The target is a Bet v I/Major latex protein domain-containing protein from Pentapetalae.

Target sequence: MRGSVSSDYSVEAPADAVWASYRGLELGHLVKNLLLQDSGTVEVLKGDGGVGTVLKATFAPGTPGPSYFIEKFTVMDDEARKKVTQTIEGGYLELGFKGYWLVFEVIEKDDTSAIIRSSVEYELDDEDAEKASLVNTGLVDAIASAIGNHVAERYKASKFKDNDN

Starting minibinder sequence: MSEKKKFEDMTLEEMKERFKELVEKYGDKGGLFAAQDEYFGYTVNITDEEREALNEFMKELIKERRERRKQ

All structures and binding effects here are computed estimates that only experiments could confirm.

Trial 1. What does D37I do to the starting design? Binder D37, in helix 2, hydrogen-bonds to target Y92, rests against N136 and makes a backbone hydrogen bond with L139.

Result: The variant comes out behind in the prediction and has no reliable pose. Isoleucine cannot accept the side-chain hydrogen bond, which may explain the loss.

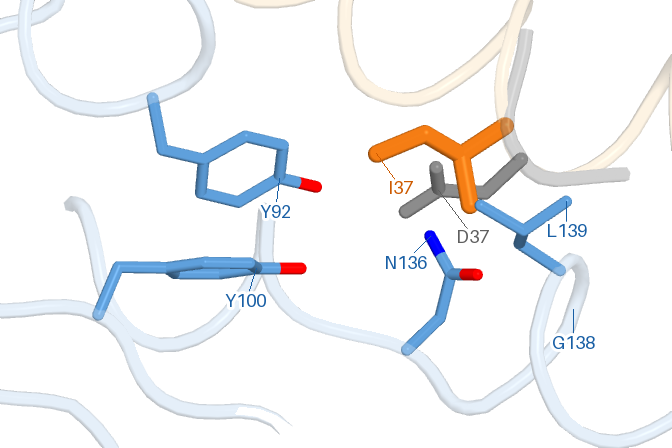
D37I near target Y92, Y100, N136 and L139, with the old side chain gray, the new one orange and target residues blue. The close-ups each come from a single predicted structure, whose polar contacts are dashed; the description keeps to bonds found in a majority of the models.

Trial 2. How does Y26Q+Q36V+V44L fare? Binder Y26, in helix 1, lies against target S133 and L134. In helix 2, Q36 contacts target F59 and P64 to P66, hydrogen-bonding to the P64 backbone, while V44 grazes target L35.

Result: A weaker binder is expected, and its placement is uncertain. Losing the ring at 26 or the amide at 36 could be responsible.

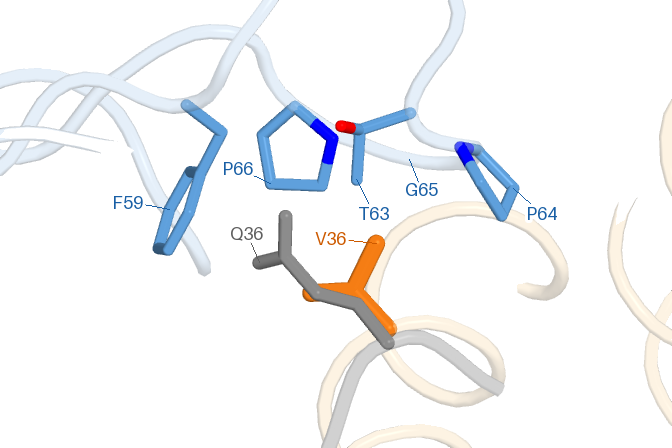
Q36V beside target F59 and T63 to P66.

Trial 3. What happens with E38R+R51M? Binder E38, in helix 2, only brushes target N136 and G138, as R51 in helix 3 does target S39.

Result: The pair is predicted to be harmful, and no clear pose emerges. Such faint contacts do not explain the drop.

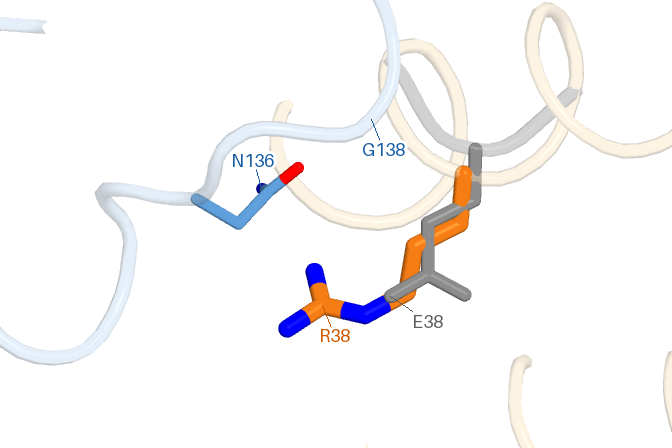
E38R near target N136 and G138.

Trial 4. What about Y26M alone, replacing the binder ring that lies on target S133 and L134?

Result: It falls behind the starting design in the prediction, without a dependable pose. A flexible methionine probably covers this patch less well than a flat, rigid tyrosine.

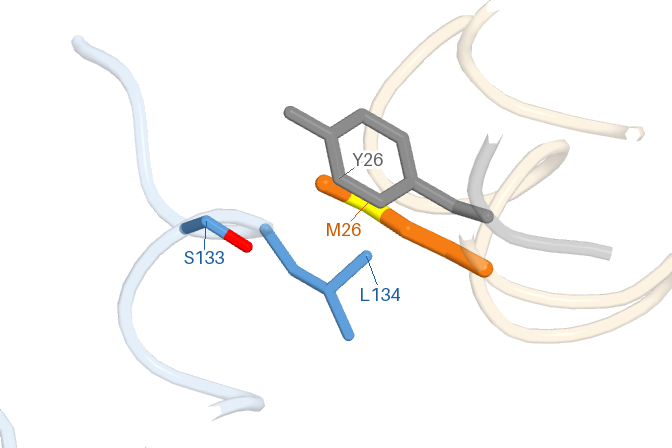
Y26M beside target S133 and L134.

Trial 5. How does T43I+T47S+N55R compare? Binder T43 in helix 2 and T47 in the following loop make no lasting target contact, and N55 in helix 3 just reaches target G62.

Result: This variant comes out ahead in the prediction and becomes the incumbent. None of the new side chains steadily touches the target, but the binder shifts. Its F33 gains a backbone hydrogen bond to target N136 and its A35 meets P64, while its D37 nears the like-charged D141. Binder K29 and Q36 lose their hydrogen bonds to the target backbone. The benefit seems indirect and cannot be assigned to one swap.

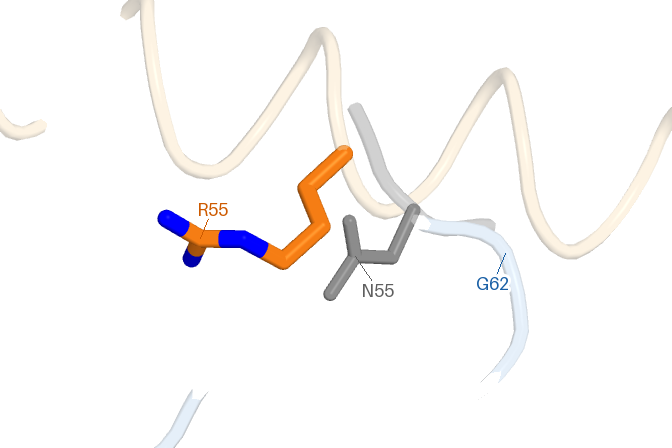
N55R near target G62.

Trial 6. What does K29W+F33W+D37S do to helix 2? In the incumbent, binder K29 forms a salt bridge with target E94 and leans on L95. Binder F33 sits among target G65, P66, G91, Y92 and L95, and D37 contacts N136 and hydrogen-bonds to the G138 backbone.

Result: A much weaker binder is expected, with no trustworthy pose. Losing a charge pair, enlarging a nestled ring and shortening a polar side chain could each contribute.

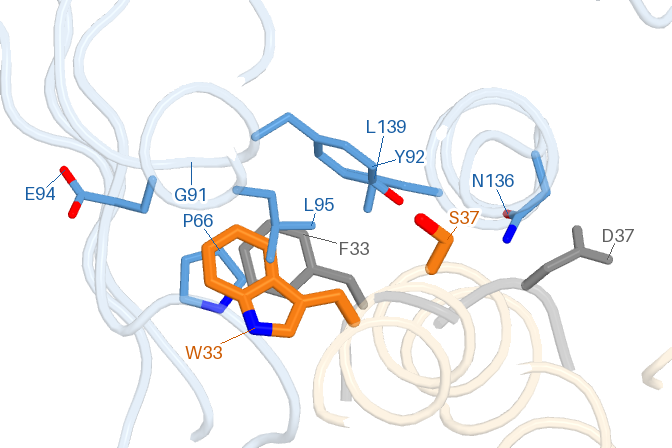
F33W and D37S with target P66, G91, Y92, E94, L95, N136 and L139.

Trial 7. How does K4R+F33R fare? Binder K4, in the N-terminal loop, forms a salt bridge with target D141, and F33 occupies the patch around target Y92 and L95.

Result: The prediction puts it far behind and leaves its position unresolved. Arginine keeps the charge at 4, so a charge on the largely nonpolar patch at 33 is the likelier culprit, though neither swap is isolated.

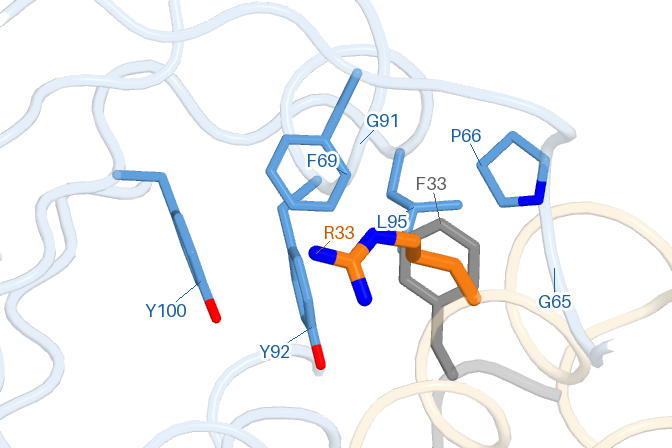
F33R among target G65, P66, F69, G91, Y92, L95 and Y100.

Trial 8. What follows from Y26S+A35V+M58I? Binder Y26 rests on target L134, A35 in helix 2 touches P64, and M58 in helix 3 skims G62.

Result: The set is predicted to be very harmful, and the binder finds no clear placement. Serine gives up the ring, and the β-branched valine and isoleucine may suit helices less well than the residues they replace.

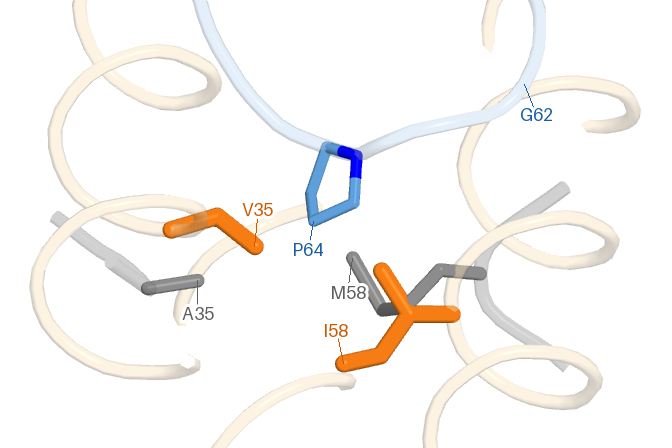
A35V and M58I near target G62 and P64.

Trial 9. What is the effect of L32F+F40I in helix 2? Binder L32 lies on target P64 and makes a backbone hydrogen bond with G65. Binder F40 nestles against target L35, G138, L139 and A142.

Result: It comes out far behind in the prediction, lacking a credible pose. Both positions stay hydrophobic, so shape probably matters: a ring may crowd the target loop, or isoleucine may underfill the space F40 occupies.

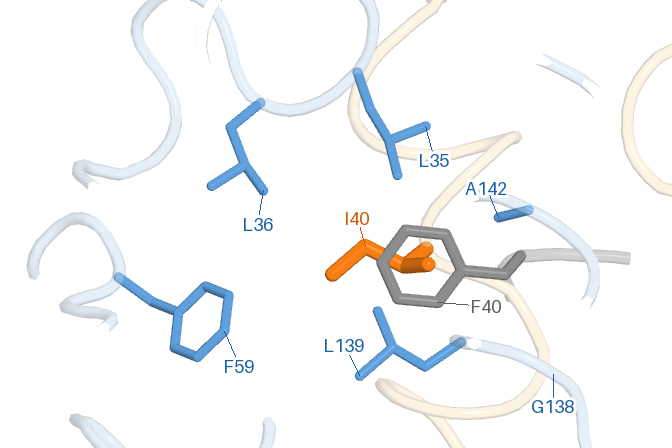
F40I among target L35, L36, F59, G138, L139 and A142.

Trial 10. How does F33H+Q36E+M58Y compare? Binder F33 contacts the target patch that includes P66, Y92 and L95, Q36 touches G65, and M58 grazes G62.

Result: This variant is expected to be a weaker binder. In a shifted pose, binder H33 and E36 both hydrogen-bond to target S67. H33 meets target F69, G91 and Y92, E36 meets F59, and Y58 has no lasting contact. Binder K29 leaves target L95, and binder L32 and A35 leave P64. The new contacts apparently fail to repay the lost packing.

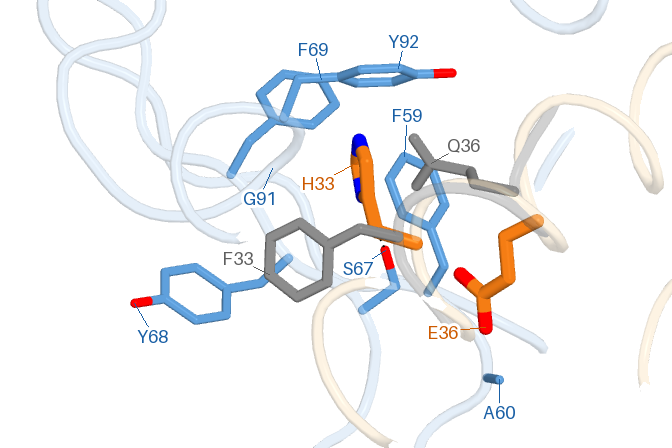
F33H and Q36E with target F59, S67, F69, G91 and Y92, the old binder laid onto the new pose.

Trial 11. What does D37E+F40E do? Binder D37 bonds to the target G138 backbone, close to D141, and F40 lies against target L35, G138, L139 and A142.

Result: The prediction has it far behind the incumbent. Binder E37 touches target N136 but loses the G138 bond, and E40 keeps the old neighbors except L35. Binder F33 also loses its backbone bond to target N136. A carboxylate among nonpolar residues is probably costly, although the longer side chain at 37 may share the blame.

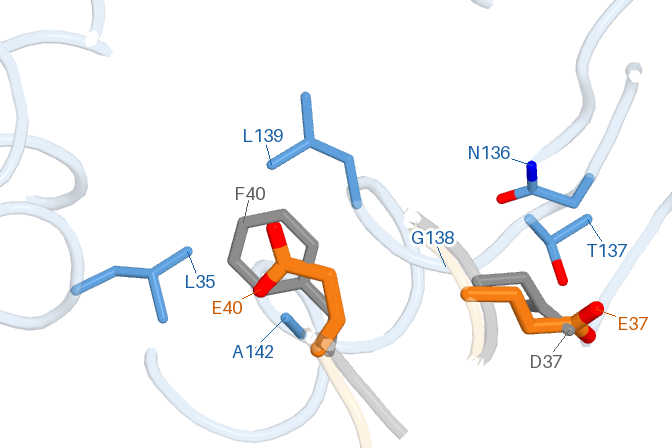
F40E and D37E with target L35, N136 to L139 and A142.

Trial 12. What happens with F33W alone? Binder F33 contacts target G65, P66, G91, Y92 and L95, and its backbone hydrogen-bonds to N136.

Result: The swap is predicted to be harmful. Tryptophan touches the same patch but loses the backbone bond, suggesting that the larger ring holds the helix slightly out of place without gaining neighbors.

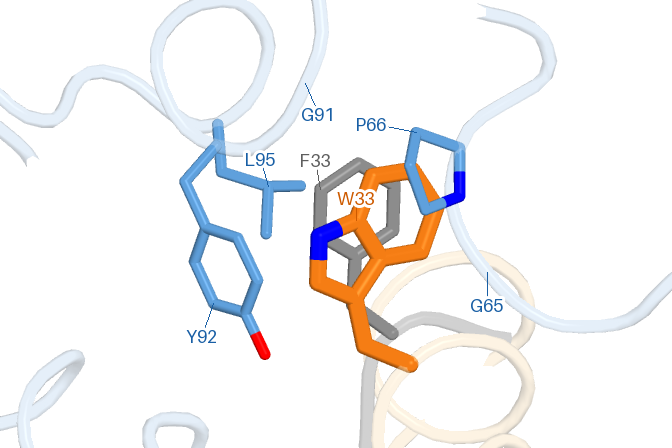
F33W among target G65, P66, G91, Y92 and L95.

Trial 13. How does K4H+K29L+M58E fare? Binder K4 and K29 pair with target D141 and E94 respectively, and M58 lightly touches target G62.

Result: A far weaker binder is expected, its pose undetermined. Removing both lysines and adding an acid may leave the binder poorly matched to these acidic target residues.

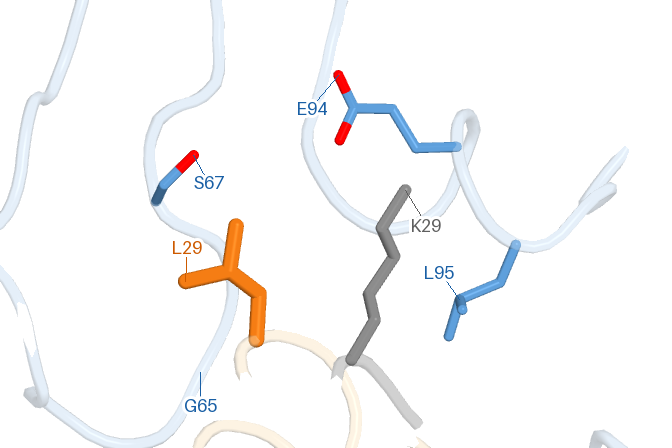
K29L with target G65, S67, E94 and L95, the variant laid onto the earlier design's pose.

Trial 14. What about K4R+K29F+A35Y? Binder K4 pairs with target D141, K29 contacts E94 and L95, and the small A35 sits against P64.

Result: The combination is predicted to be very harmful and yields no reliable pose. Phenylalanine cannot form the salt bridge, and tyrosine may be too bulky beside target P64, but their effects cannot be separated.

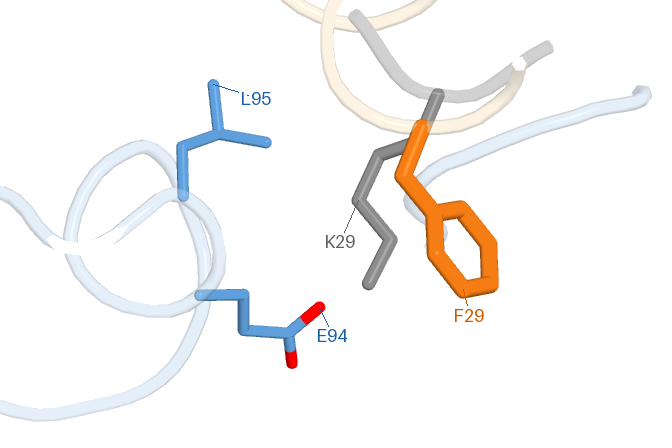
K29F beside target E94 and L95.

Trial 15. What does K4E do, reversing the charge of the binder residue paired with target D141?

Result: It comes out behind in the prediction. Binder E4 holds no steady contact, while binder K59 picks up target G62. The likely cost is a salt bridge lost with nothing to replace it locally, perhaps with added repulsion from target D141.

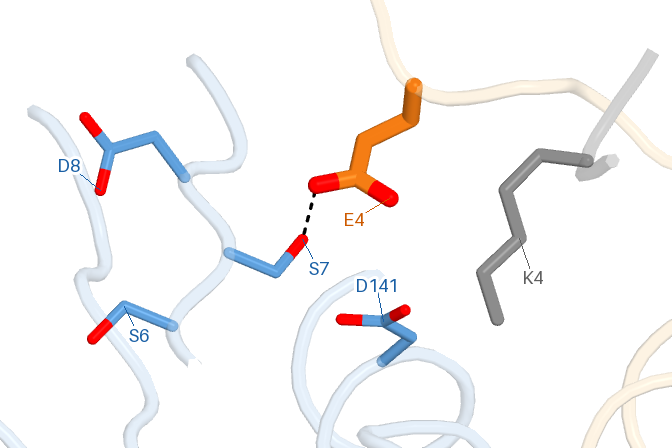
K4E near target S6, S7, D8 and D141, the old binder laid onto the new pose.

Trial 16. How does Y39L+K59F compare? Binder Y39, in helix 2, lies on target T63 and P64, and K59 in helix 3 touches target P61.

Result: A much stronger binder is expected, and both swaps join the incumbent. Neither new side chain keeps a target contact, and the pose shifts. Binder Y26 now packs against target S133 and hydrogen-bonds to its backbone, and K29 regains its bond to the E94 backbone. Binder L32 loosens from target P64 and G65, and F33 loses its bond to N136. The pair may let the helices settle into a better fit, though neither swap is tested alone.

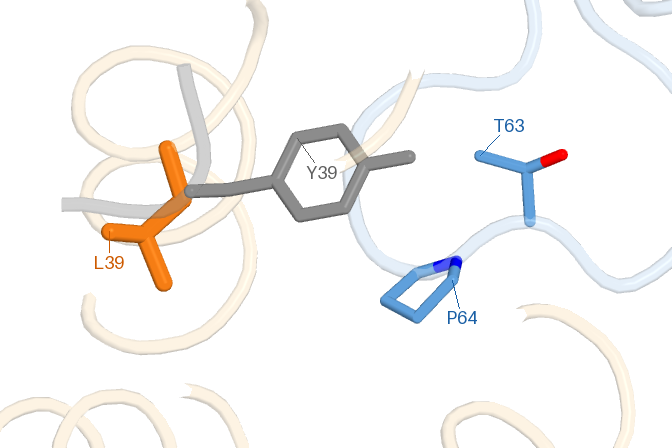
Y39L near target T63 and P64.

Trial 17. What is the effect of K4R+L32Y+R55A? Binder K4 pairs with target D141, L32 now only skims P64 and G65, and R55 rests on G62.

Result: The variant lands far behind in the prediction, with no settled pose. Tyrosine may crowd the target loop, and alanine probably cannot reach G62. K4R never appears alone, so its share is unknown.

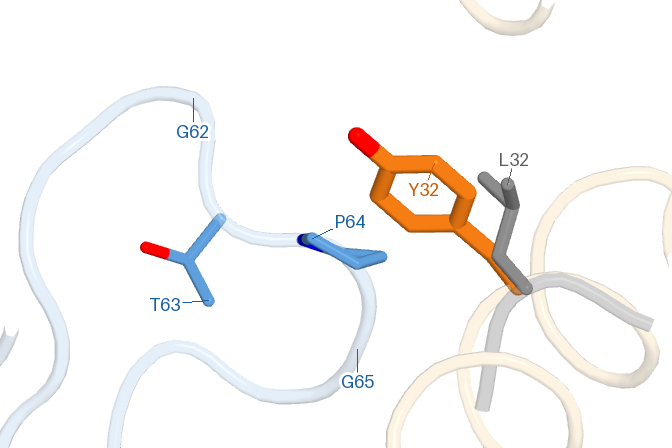
L32Y beside target G62 to G65.

Trial 18. What happens with K4N, at the binder position that forms the salt bridge with target D141?

Result: The swap is predicted to be helpful and is kept. Binder N4 lies against target strand residues Y9 and S10 and hydrogen-bonds to the S10 backbone, while binder F7 gains contact with target D141. The salt bridge thus seems dispensable when other contacts replace it, as they do not with glutamate.

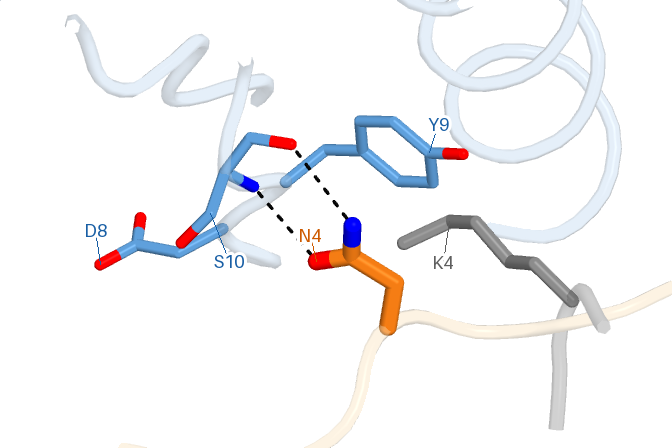
K4N beside target D8, Y9 and S10, the old binder laid onto the new pose.

The best design carries K4N+Y39L+T43I+T47S+N55R+K59F. It comes out far ahead of the start in the prediction, with a confidently modelled interface.

Final sequence: MSENKKFEDMTLEEMKERFKELVEKYGDKGGLFAAQDELFGYIVNISDEEREALREFMFELIKERRERRKQ

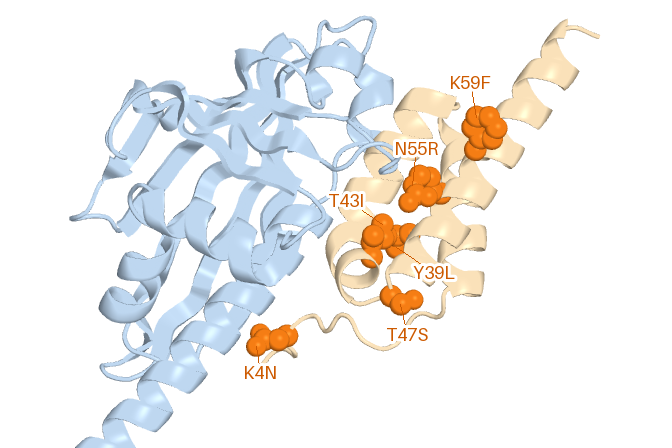
The final complex, with the target pale blue, the binder pale orange and side chains that differ from the start as orange spheres.

The predictions favor an interface carried by binder helix 2. It needs phenylalanine at 33 against target P66, Y92 and L95, and appears to want another at 40 against target L35, L36, L139 and A142. Lysine at 29 suits target E94 and L95, and glutamine at 36 lies along P64 and G65. Aspartate at 37 supplies a short polar side chain, which in the final design hydrogen-bonds to target Y100.

Around this core, the predictions favor binder tyrosine at 26 on target S133 and L134, and asparagine at 4 beside the Y9 and S10 strand, with binder F7 on target D141, A142 and S145. Leucine at 39 with phenylalanine at 59 is favored as a pair, so positions without steady contact also deserve attention.

Single swaps argue against binder isoleucine at 37, methionine at 26, tryptophan at 33 and glutamate at 4. Combined swaps suggest, less firmly, avoiding charges at 33 and 40, bulky rings at 32 and 35, and loss of the lysine at 29.